Mutating an antibody Fv against a DUF465 domain protein

The surface this antibody covers is made of two helical stretches and the loop that joins them. The helices offer several acidic side chains interspersed with leucines and a methionine, while the loop presents an arginine and a tyrosine. The target is a DUF465 domain-containing protein from a Myxococcales bacterium, and the sequence used here may be just one domain of it. Every structure and outcome below is a computed prediction, with no experiment to confirm it.

Target sequence: MAKNDDHRDLRSRIEQLKSDHQALKAQLIELRDRPYLSVEEQIEIRTLQKMKLMKKDSLAMLLSLGQGHA

Starting Fv: VH: QVQLQESGPGLVAPSQSLSITCTVSGFSVEVLVVNWVRQPPGKGLEWLGMILPGDITIYNSALKSRLSISKDNSKSQVFLKMNSLHTDDTARYYCARRQFGTGLYWGQGTTLTVSS VL: DIVLTQSPASLSASVGETVTITCRASGNIYNRLAWYQQKQGKSPQLLVYYASNLLDGVPSRFSGSGSGTQYSLKINSLQPDDFGSYYCQHNVNYPRTFGGGTKLEIK

Here is the predicted structure of the unmutated complex.
């Protein structure tokens, strides 16, 4: 029971990180395909790139922990 | 699907402050660009501002001195605060997330009436 | 600030007619224009993005066109469900602004 709840919590966190990463990726593609970027949009791109990297690193860590518990 | 639901006080007296909450479900509010827009009764749409990931905010310059946008990622909520209310601030207030291209996906909106 | 001027402000038309709504920008908006439909008592809904791209699920009788400072939304073979208000919006700089709207009434 407790192990199943922990496994479900880990899966939920993994799925959320995947979703966040995909949302950040999609937003970046939209901004990079534009012929003109404002200064504010250039700042947004840098912010989104940093957050995408953080989400990918967090995902890799959680996937490693899941394998370690096996 | 992403859902956005606005909630607010409904009726507020002039000179008071407003706080409207946008509750987001189906997506992490941390990674969304959320806009605020209002619509006075029978009139058009006015963009108020937006909050980006990393808590960067951009405001309509005409209203900037009275507006504050913030969020709480743990509650999946975005907040609009407006000070020094006038009767001209009577409107339906919407939160909206960025969609494809220049487009927005809108919540249902909540009505604010500023009246004595 | 970029000003969007919509015309006409209101329009009455019969089912089956073709109508065109225009949106003129005070400066180049590089096709960063969206069109929204708002039915009475409802929130706006996106129809067109990047001036001419129809959102999935929007009927093909809607089309957007234009470039530079002049844009239009065309509705072919008008249906009863199409009445309401239409707004253009730009996303080229700040503030984001909307056109004044066009109220479409079915005769």
């Amino acid at each position: 029971m407790a192990k199943n709840d922990d496994h479900r919590d880990l899966r939920s966190r993994i799925e959320q990180l995947k979703s966040d990463h995909q949302a950040l990726k999609a937003q970046l593609i939209e901004l990079r395909d534009r012929p003109y970027l404002s200064v504010e949009e250039q700042i947004e791109i840098r912010t989104l790139q940093k957050m995408k990297l953080m989400k990918k690193d967090s995902l890799a860590m959680l996937l490693s922990l899941g394998q370690g518990h096996a | 699907q992403v859902q956005l639901q606005e909630s607010g006080p409904g009726l507020v007296a002039p000179s008071q402050s407003l706080s409207i909450t946008c509750t987001v479900s189906g997506f992490s509010v941390e990674v969304l660009v959320v806009n605020w827009v209002r619509q006075p009764p029978g009139k058009g749409l006015e963009w108020l501002g937006m909050i980006l990931p990393g808590d960067i905010t951009i405001y309509n310059s005409a209203l900037k001195s009275r507006l504050s946008i913030s969020k709480d990622n743990s509650k999946s909520q975005v907040f609009l605060k407006m000070n020094s209310l006038h009767t001209d601030d009577t409107a339906r207030y919407y939160c909206a997330r960025r969609q494809f291209g220049t487009g927005l996906y809108w919540g249902q909106g909540t009505t604010l009436t500023v009246s004595s | 600030d970029i000003v969007l001027t919509q015309s006409p402000a209101s329009l009455s038309a019969s089912v089956g007619e073709t109508v065109t709504i225009t949106c003129r920008a005070s400066g180049n908006i590089y096709n960063r224009l969206a069109w929204y439909q708002q039915k009475q008592g409802k929130s706006p809904q996106l129809l067109v993005y990047y001036a001419s791209n129809l959102l999935d699920g929007v009927p093909s009788r809607f089309s957007g066109s234009g470039s530079g400072t002049q844009y239009s939304l065309k509705i072919n073979s008008l249906q009863p469900d199409d009445f309401g208000s239409y707004y253009c919006q730009h996303n080229v700089n700040y503030p984001r602004t909307f056109g004044g709207g066009t109220k479409l009434e079915i005769k």

Numbering runs sequentially along each chain rather than following an antibody scheme. Residues labelled heavy or light belong to the antibody.

In the starting model, the heavy chain covers much of the helical surface. Heavy Val31 rests against target Asp20 and Leu24, heavy Pro53 against target Leu48 and Met51, and heavy Glu30 and Arg98 form salt bridges with target Lys55 and Glu44, respectively. The light chain gathers around Arg34 and Tyr36 in the target's loop and sends its own Arg32 and Arg96 to target Glu41. Each mutant is built on the best design so far, called the current lead, and compared with it. The starting Fv holds that place at the outset.

We begin with tyrosine in place of heavy Phe100, in CDR-H3. In silico, this mutant's affinity is on par with the current lead's. The phenylalanine only grazes target Glu30, and the tyrosine makes no lasting contact. Tyrosine adds a hydroxyl to the same ring, and that group apparently finds no partner. The lead keeps phenylalanine.

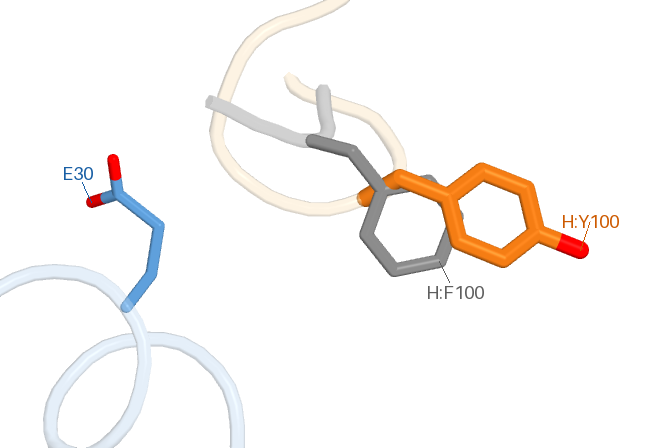
Tyrosine in place of heavy Phe100 near target Glu30, with the old side chain in gray, the new one in orange and the target in blue. In every panel, a dashed line is a polar contact in that particular model; the discussion ignores those that don't recur across predictions.

Next comes glutamine in place of heavy Leu52, in CDR-H2. Against the current lead, it likely wins on binding, and by a wide margin. Leucine lies against target Glu44 but has nothing to offer a carboxylate. Glutamine keeps that contact and adds a hydrogen bond, so the gain plausibly comes from giving a covered acid a polar partner. The salt bridge between light Arg96 and target Glu41 drops out of this model, yet the mutant still comes out ahead. It becomes the current lead.

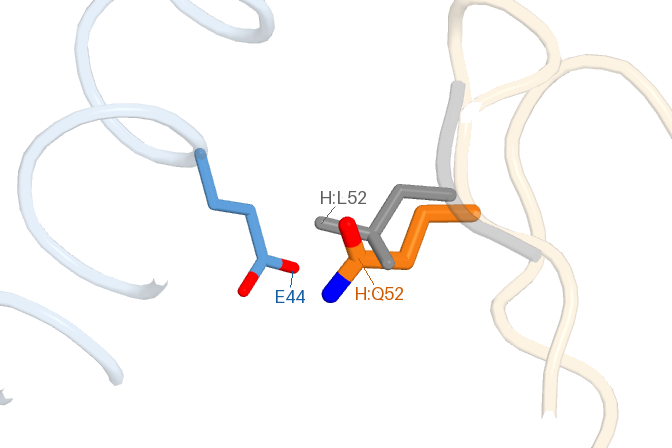
Glutamine in place of heavy Leu52, beside target Glu44.

A double mutant has aspartate in place of heavy Ser28, in CDR-H1, and glycine in place of heavy Phe100. Its predicted affinity is severely compromised. Ser28 sits at the fringe of target Gln16 and Asp20, while Phe100 has no regular partner in the lead. The mutant cannot be placed on the target with confidence, so there are no new contacts to read. Aspartate could be repelled by target Asp20, and glycine could loosen CDR-H3, but we cannot tell the two effects apart. Both mutations are dropped.

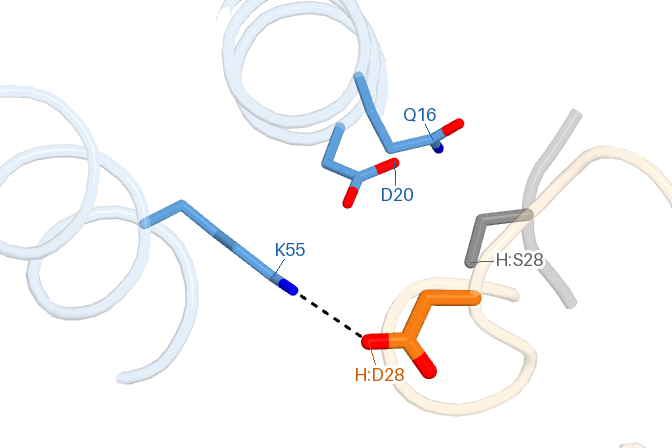
Aspartate in place of heavy Ser28, shown with target Gln16, Asp20 and Lys55.

Now consider methionine in place of light Tyr94, in CDR-L3. In silico, affinity declines relative to the current lead. Both side chains lie against target Glu40, so the contacts alone do not explain the loss. A broad, rigid ring may cover the glutamate's carbon chain better than a flexible methionine does. Tyrosine stays.

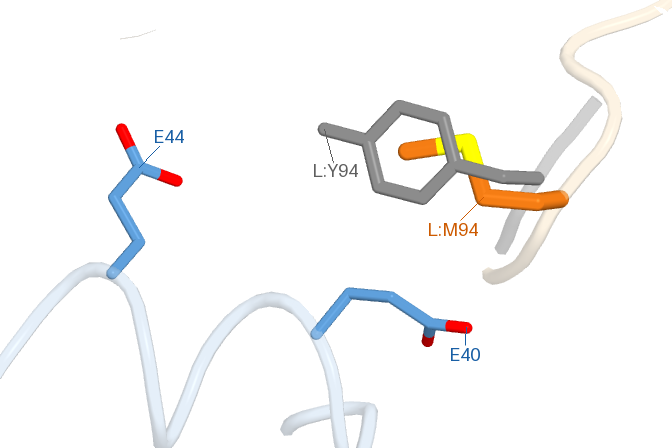
Methionine in place of light Tyr94, with target Glu40 and Glu44.

Back in CDR-H3, we have serine in place of heavy Thr102. This mutant likely beats the current lead on binding. Threonine merely brushes target Glu30, whereas serine forms a hydrogen bond with target Arg34. Both carry a hydroxyl, but serine lacks the neighboring methyl group and may be freer to turn toward the arginine. The lead now carries heavy Gln52 and Ser102.

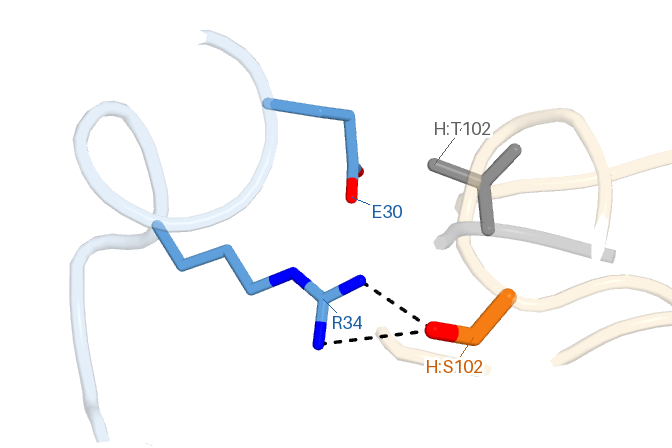
Serine in place of heavy Thr102, with target Glu30 and Arg34.

The next mutant combines tyrosine in place of heavy Leu32, in CDR-H1, with glycine in place of light Asn93, in CDR-L3. Predicted affinity is essentially unaltered. The leucine has no consistent contact, while the larger tyrosine reaches target Ala23. Glycine gives up the asparagine's faint touch on target Ser38, and elsewhere light Tyr50 settles against target Glu30. The mutations could each be neutral or could cancel out. Neither is carried forward from this mutant.

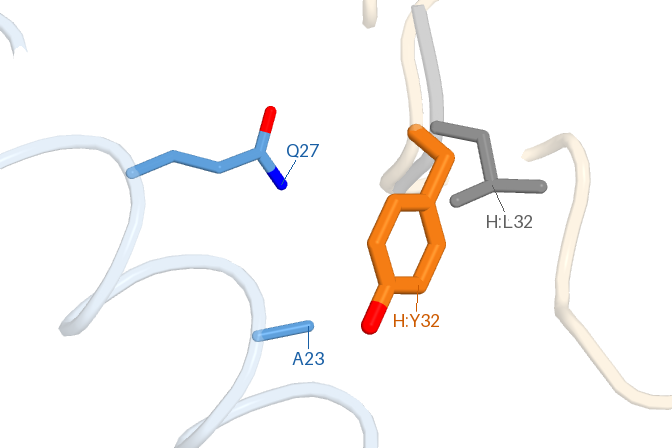
Tyrosine in place of heavy Leu32, as modelled in the mutant with light Gly93, near target Ala23 and Gln27.

Tyrosine in place of heavy Leu32 appears again, now with alanine in place of heavy Gly103 in CDR-H3. In silico, affinity improves over the current lead. This time the ring lies across both Ala23 and Gln27 of the target. Position 103 has no persistent contact as either residue, although alanine could help indirectly by restricting the loop's backbone. Meanwhile, heavy Glu30 leaves target Met51, and heavy Ser102 loses its hydrogen bond to target Arg34. Neither mutation is tested alone on this lead, so the credit belongs to the pair, and both are kept.

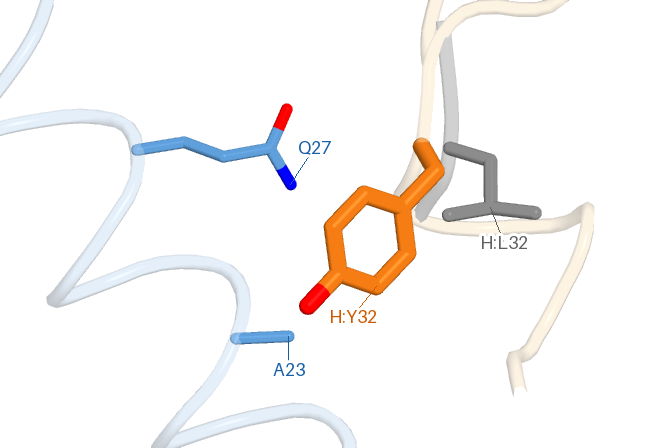
Tyrosine in place of heavy Leu32, as modelled in the mutant with heavy Ala103, near target Ala23 and Gln27.

With valine in place of heavy Arg98, in CDR-H3, the mutant likely ties with the current lead on binding. The arginine forms a salt bridge with target Glu44 but also sits close to the positively charged target Arg34. The short, neutral valine engages neither. Losing an attraction and a repulsion together may leave the balance even, which is why a salt bridge should be judged along with its neighbors. Arginine remains.

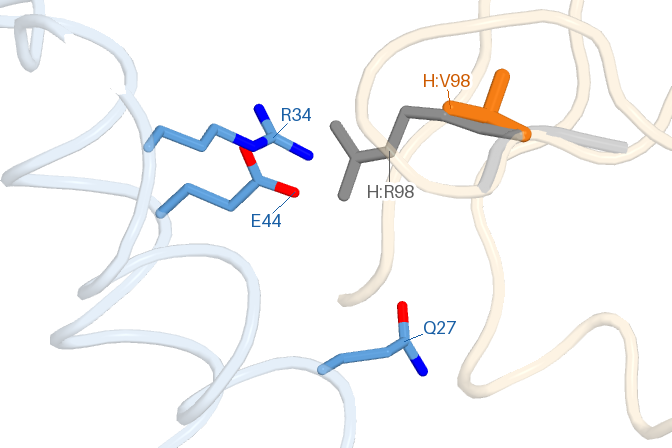
Valine in place of heavy Arg98, with target Gln27, Arg34 and Glu44.

Two light chain mutations follow: phenylalanine in place of Tyr30, in CDR-L1, and aspartate in place of Tyr94. Predicted affinity is compromised. Either ring at light position 30 rests against target Tyr36. At light position 94, however, aspartate loses the contact with target Glu40 and brings a negative charge to an acidic patch. That makes it the likelier culprit, especially as methionine there also fared worse, though this mutant does not isolate it. The lead keeps both tyrosines.

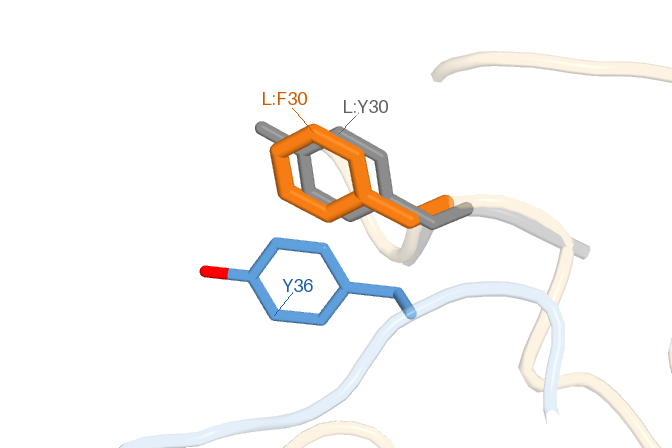
Phenylalanine in place of light Tyr30, beside target Tyr36.

Now take methionine in place of heavy Gly101, in CDR-H3. In silico, this mutant's affinity rises above the current lead's. Glycine only skims target Glu30 and Arg34, whereas methionine extends to target Leu31, a natural hydrophobic partner. The surroundings change too: light Arg32 and Arg96 no longer crowd the like-charged target Arg34, and light Tyr50 loses its hydrogen bond to that residue. The new nonpolar contact and the eased repulsion may both contribute. Methionine joins the lead.

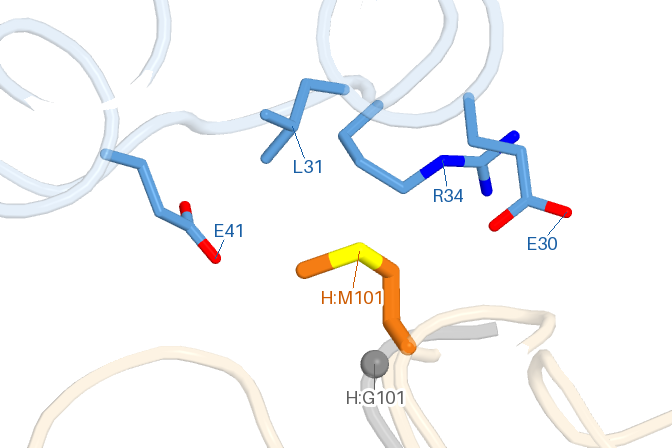
Methionine in place of heavy Gly101, with target Glu30, Leu31, Arg34 and Glu41.

Next is valine in place of heavy Tyr32. Against the current lead, it likely ties on binding. Tyrosine spans target Ala23 and Gln27, while valine just reaches the edge of Gln27. The ring's extra coverage therefore seems to be worth little in this background, another reason not to credit it alone for the earlier paired gain. The lead is unchanged.

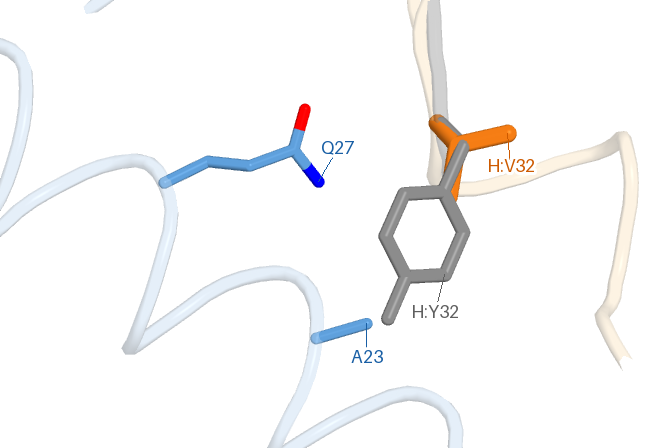
Valine in place of heavy Tyr32, with target Ala23 and Gln27.

In CDR-L2, leucine in place of light Tyr50 leaves predicted affinity about the same. Both residues lie against target Arg34, and with the tyrosine's hydrogen bond already gone, a nonpolar side chain may be all that is needed. Light Arg32 gains a contact with target Pro35 but again comes close to the charge of target Arg34. The mutation is not kept.

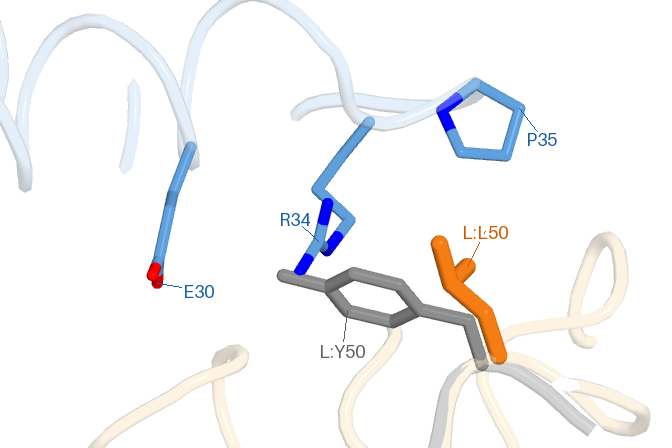
Leucine in place of light Tyr50, with target Glu30, Arg34 and Pro35.

With arginine in place of light Asn93, affinity in silico is level with the current lead's. Asparagine has a marginal contact with target Ser38, and arginine finds no stable partner. Nearby, light Tyr30 and Arg32 move against target Pro35, and light Arg32 hydrogen bonds to its backbone. These additions bring no evident benefit, and asparagine stays.

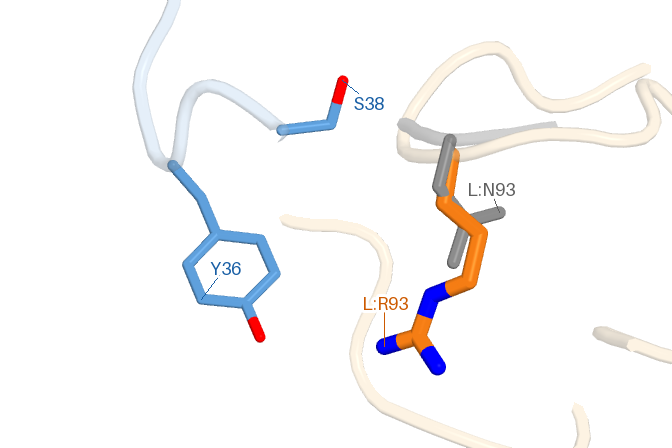
Arginine in place of light Asn93, with target Tyr36 and Ser38.

Another double mutant has phenylalanine in place of heavy Tyr32 and lysine in place of heavy Arg98. It likely matches the current lead on binding. Phenylalanine keeps the contact with target Ala23 but not the one with Gln27. Lysine preserves the salt bridge to target Glu44 but lacks the hydrogen bond that arginine makes to target Gln27 in this lead. Those side-chain contacts with Gln27 appear dispensable, consistent with valine being tolerated at each position. Neither mutation is adopted.

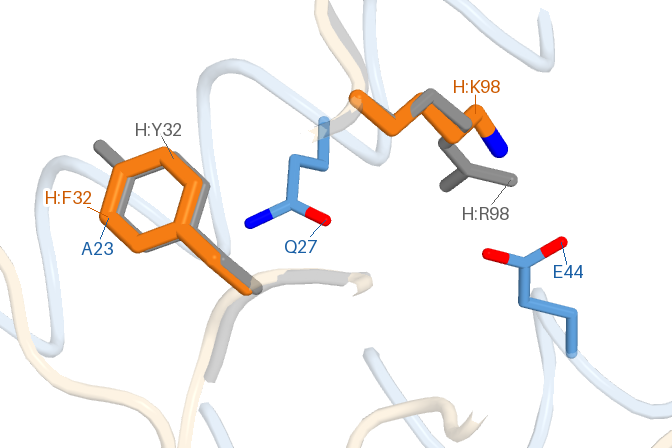
Phenylalanine in place of heavy Tyr32 and lysine in place of heavy Arg98, with target Ala23, Gln27 and Glu44.

Tyrosine in place of heavy Phe100 returns, now in the altered CDR-H3. Predicted affinity is again unaltered. Both residues hydrogen bond to target Glu30 through their backbone, an interaction that has no need of a hydroxyl on the ring. Phenylalanine is retained.

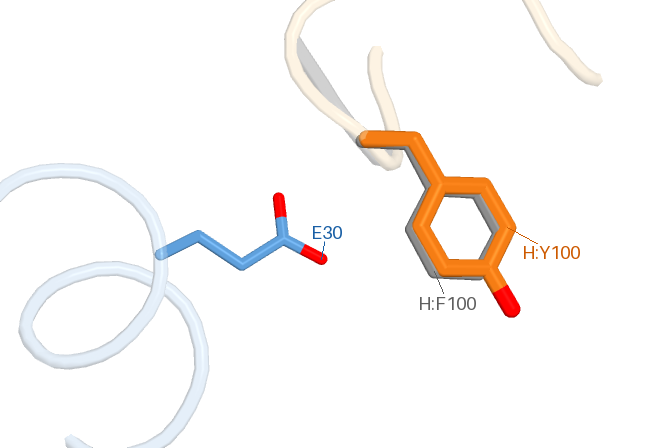
Tyrosine in place of heavy Phe100 in the altered CDR-H3, near target Glu30.

The best design overall is thus the lead carrying heavy Tyr32, Gln52, Met101, Ser102 and Ala103, with the original light chain. It is predicted to bind far better than the starting Fv, and its interface is modelled with confidence.

Final Fv: VH: QVQLQESGPGLVAPSQSLSITCTVSGFSVEVYVVNWVRQPPGKGLEWLGMIQPGDITIYNSALKSRLSISKDNSKSQVFLKMNSLHTDDTARYYCARRQFMSALYWGQGTTLTVSS VL: DIVLTQSPASLSASVGETVTITCRASGNIYNRLAWYQQKQGKSPQLLVYYASNLLDGVPSRFSGSGSGTQYSLKINSLQPDDFGSYYCQHNVNYPRTFGGGTKLEIK

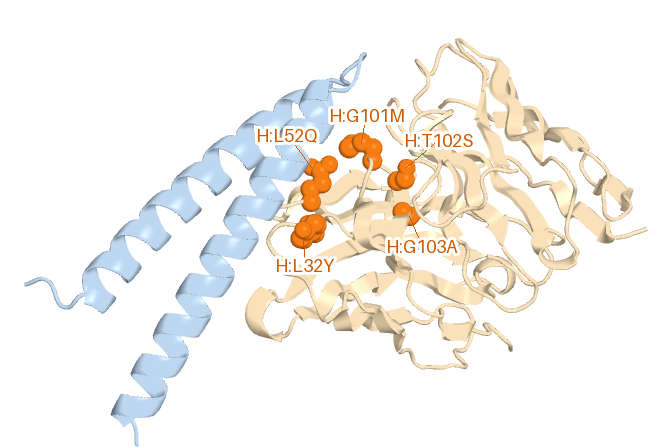
The final complex, with the target in pale blue, the antibody in pale orange and side chains that differ from the start as orange spheres.

For this target, the predictions favor a neutral polar side chain at heavy 52 against target Glu44, a hydrophobic one at heavy 101 that reaches target Leu31, and tyrosine at light 94 over target Glu40. They also favor serine at heavy 102 and the pairing of heavy Tyr32 with Ala103. The hydrogen bonds first seen for heavy Gln52 and Ser102 are absent from the final model, so those explanations remain tentative.

The rest of the modelled interface rests on heavy Val31 and Pro53 against the helices, heavy Glu30 paired with target Lys55, light Tyr30 and Val92 around target Tyr36, and light Arg32 and Arg96 paired with target Glu41. Most of these were never varied. Heavy 32 and 98 and light 50 and 93 tolerate the alternatives tried, and heavy 100 accepts either phenylalanine or tyrosine. The predictions argue against giving up the ring at light 94 and against combining heavy Asp28 with Gly100. More tentatively, they suggest keeping new acids away from target Asp20 and Glu40, and keeping positive charges from crowding target Arg34.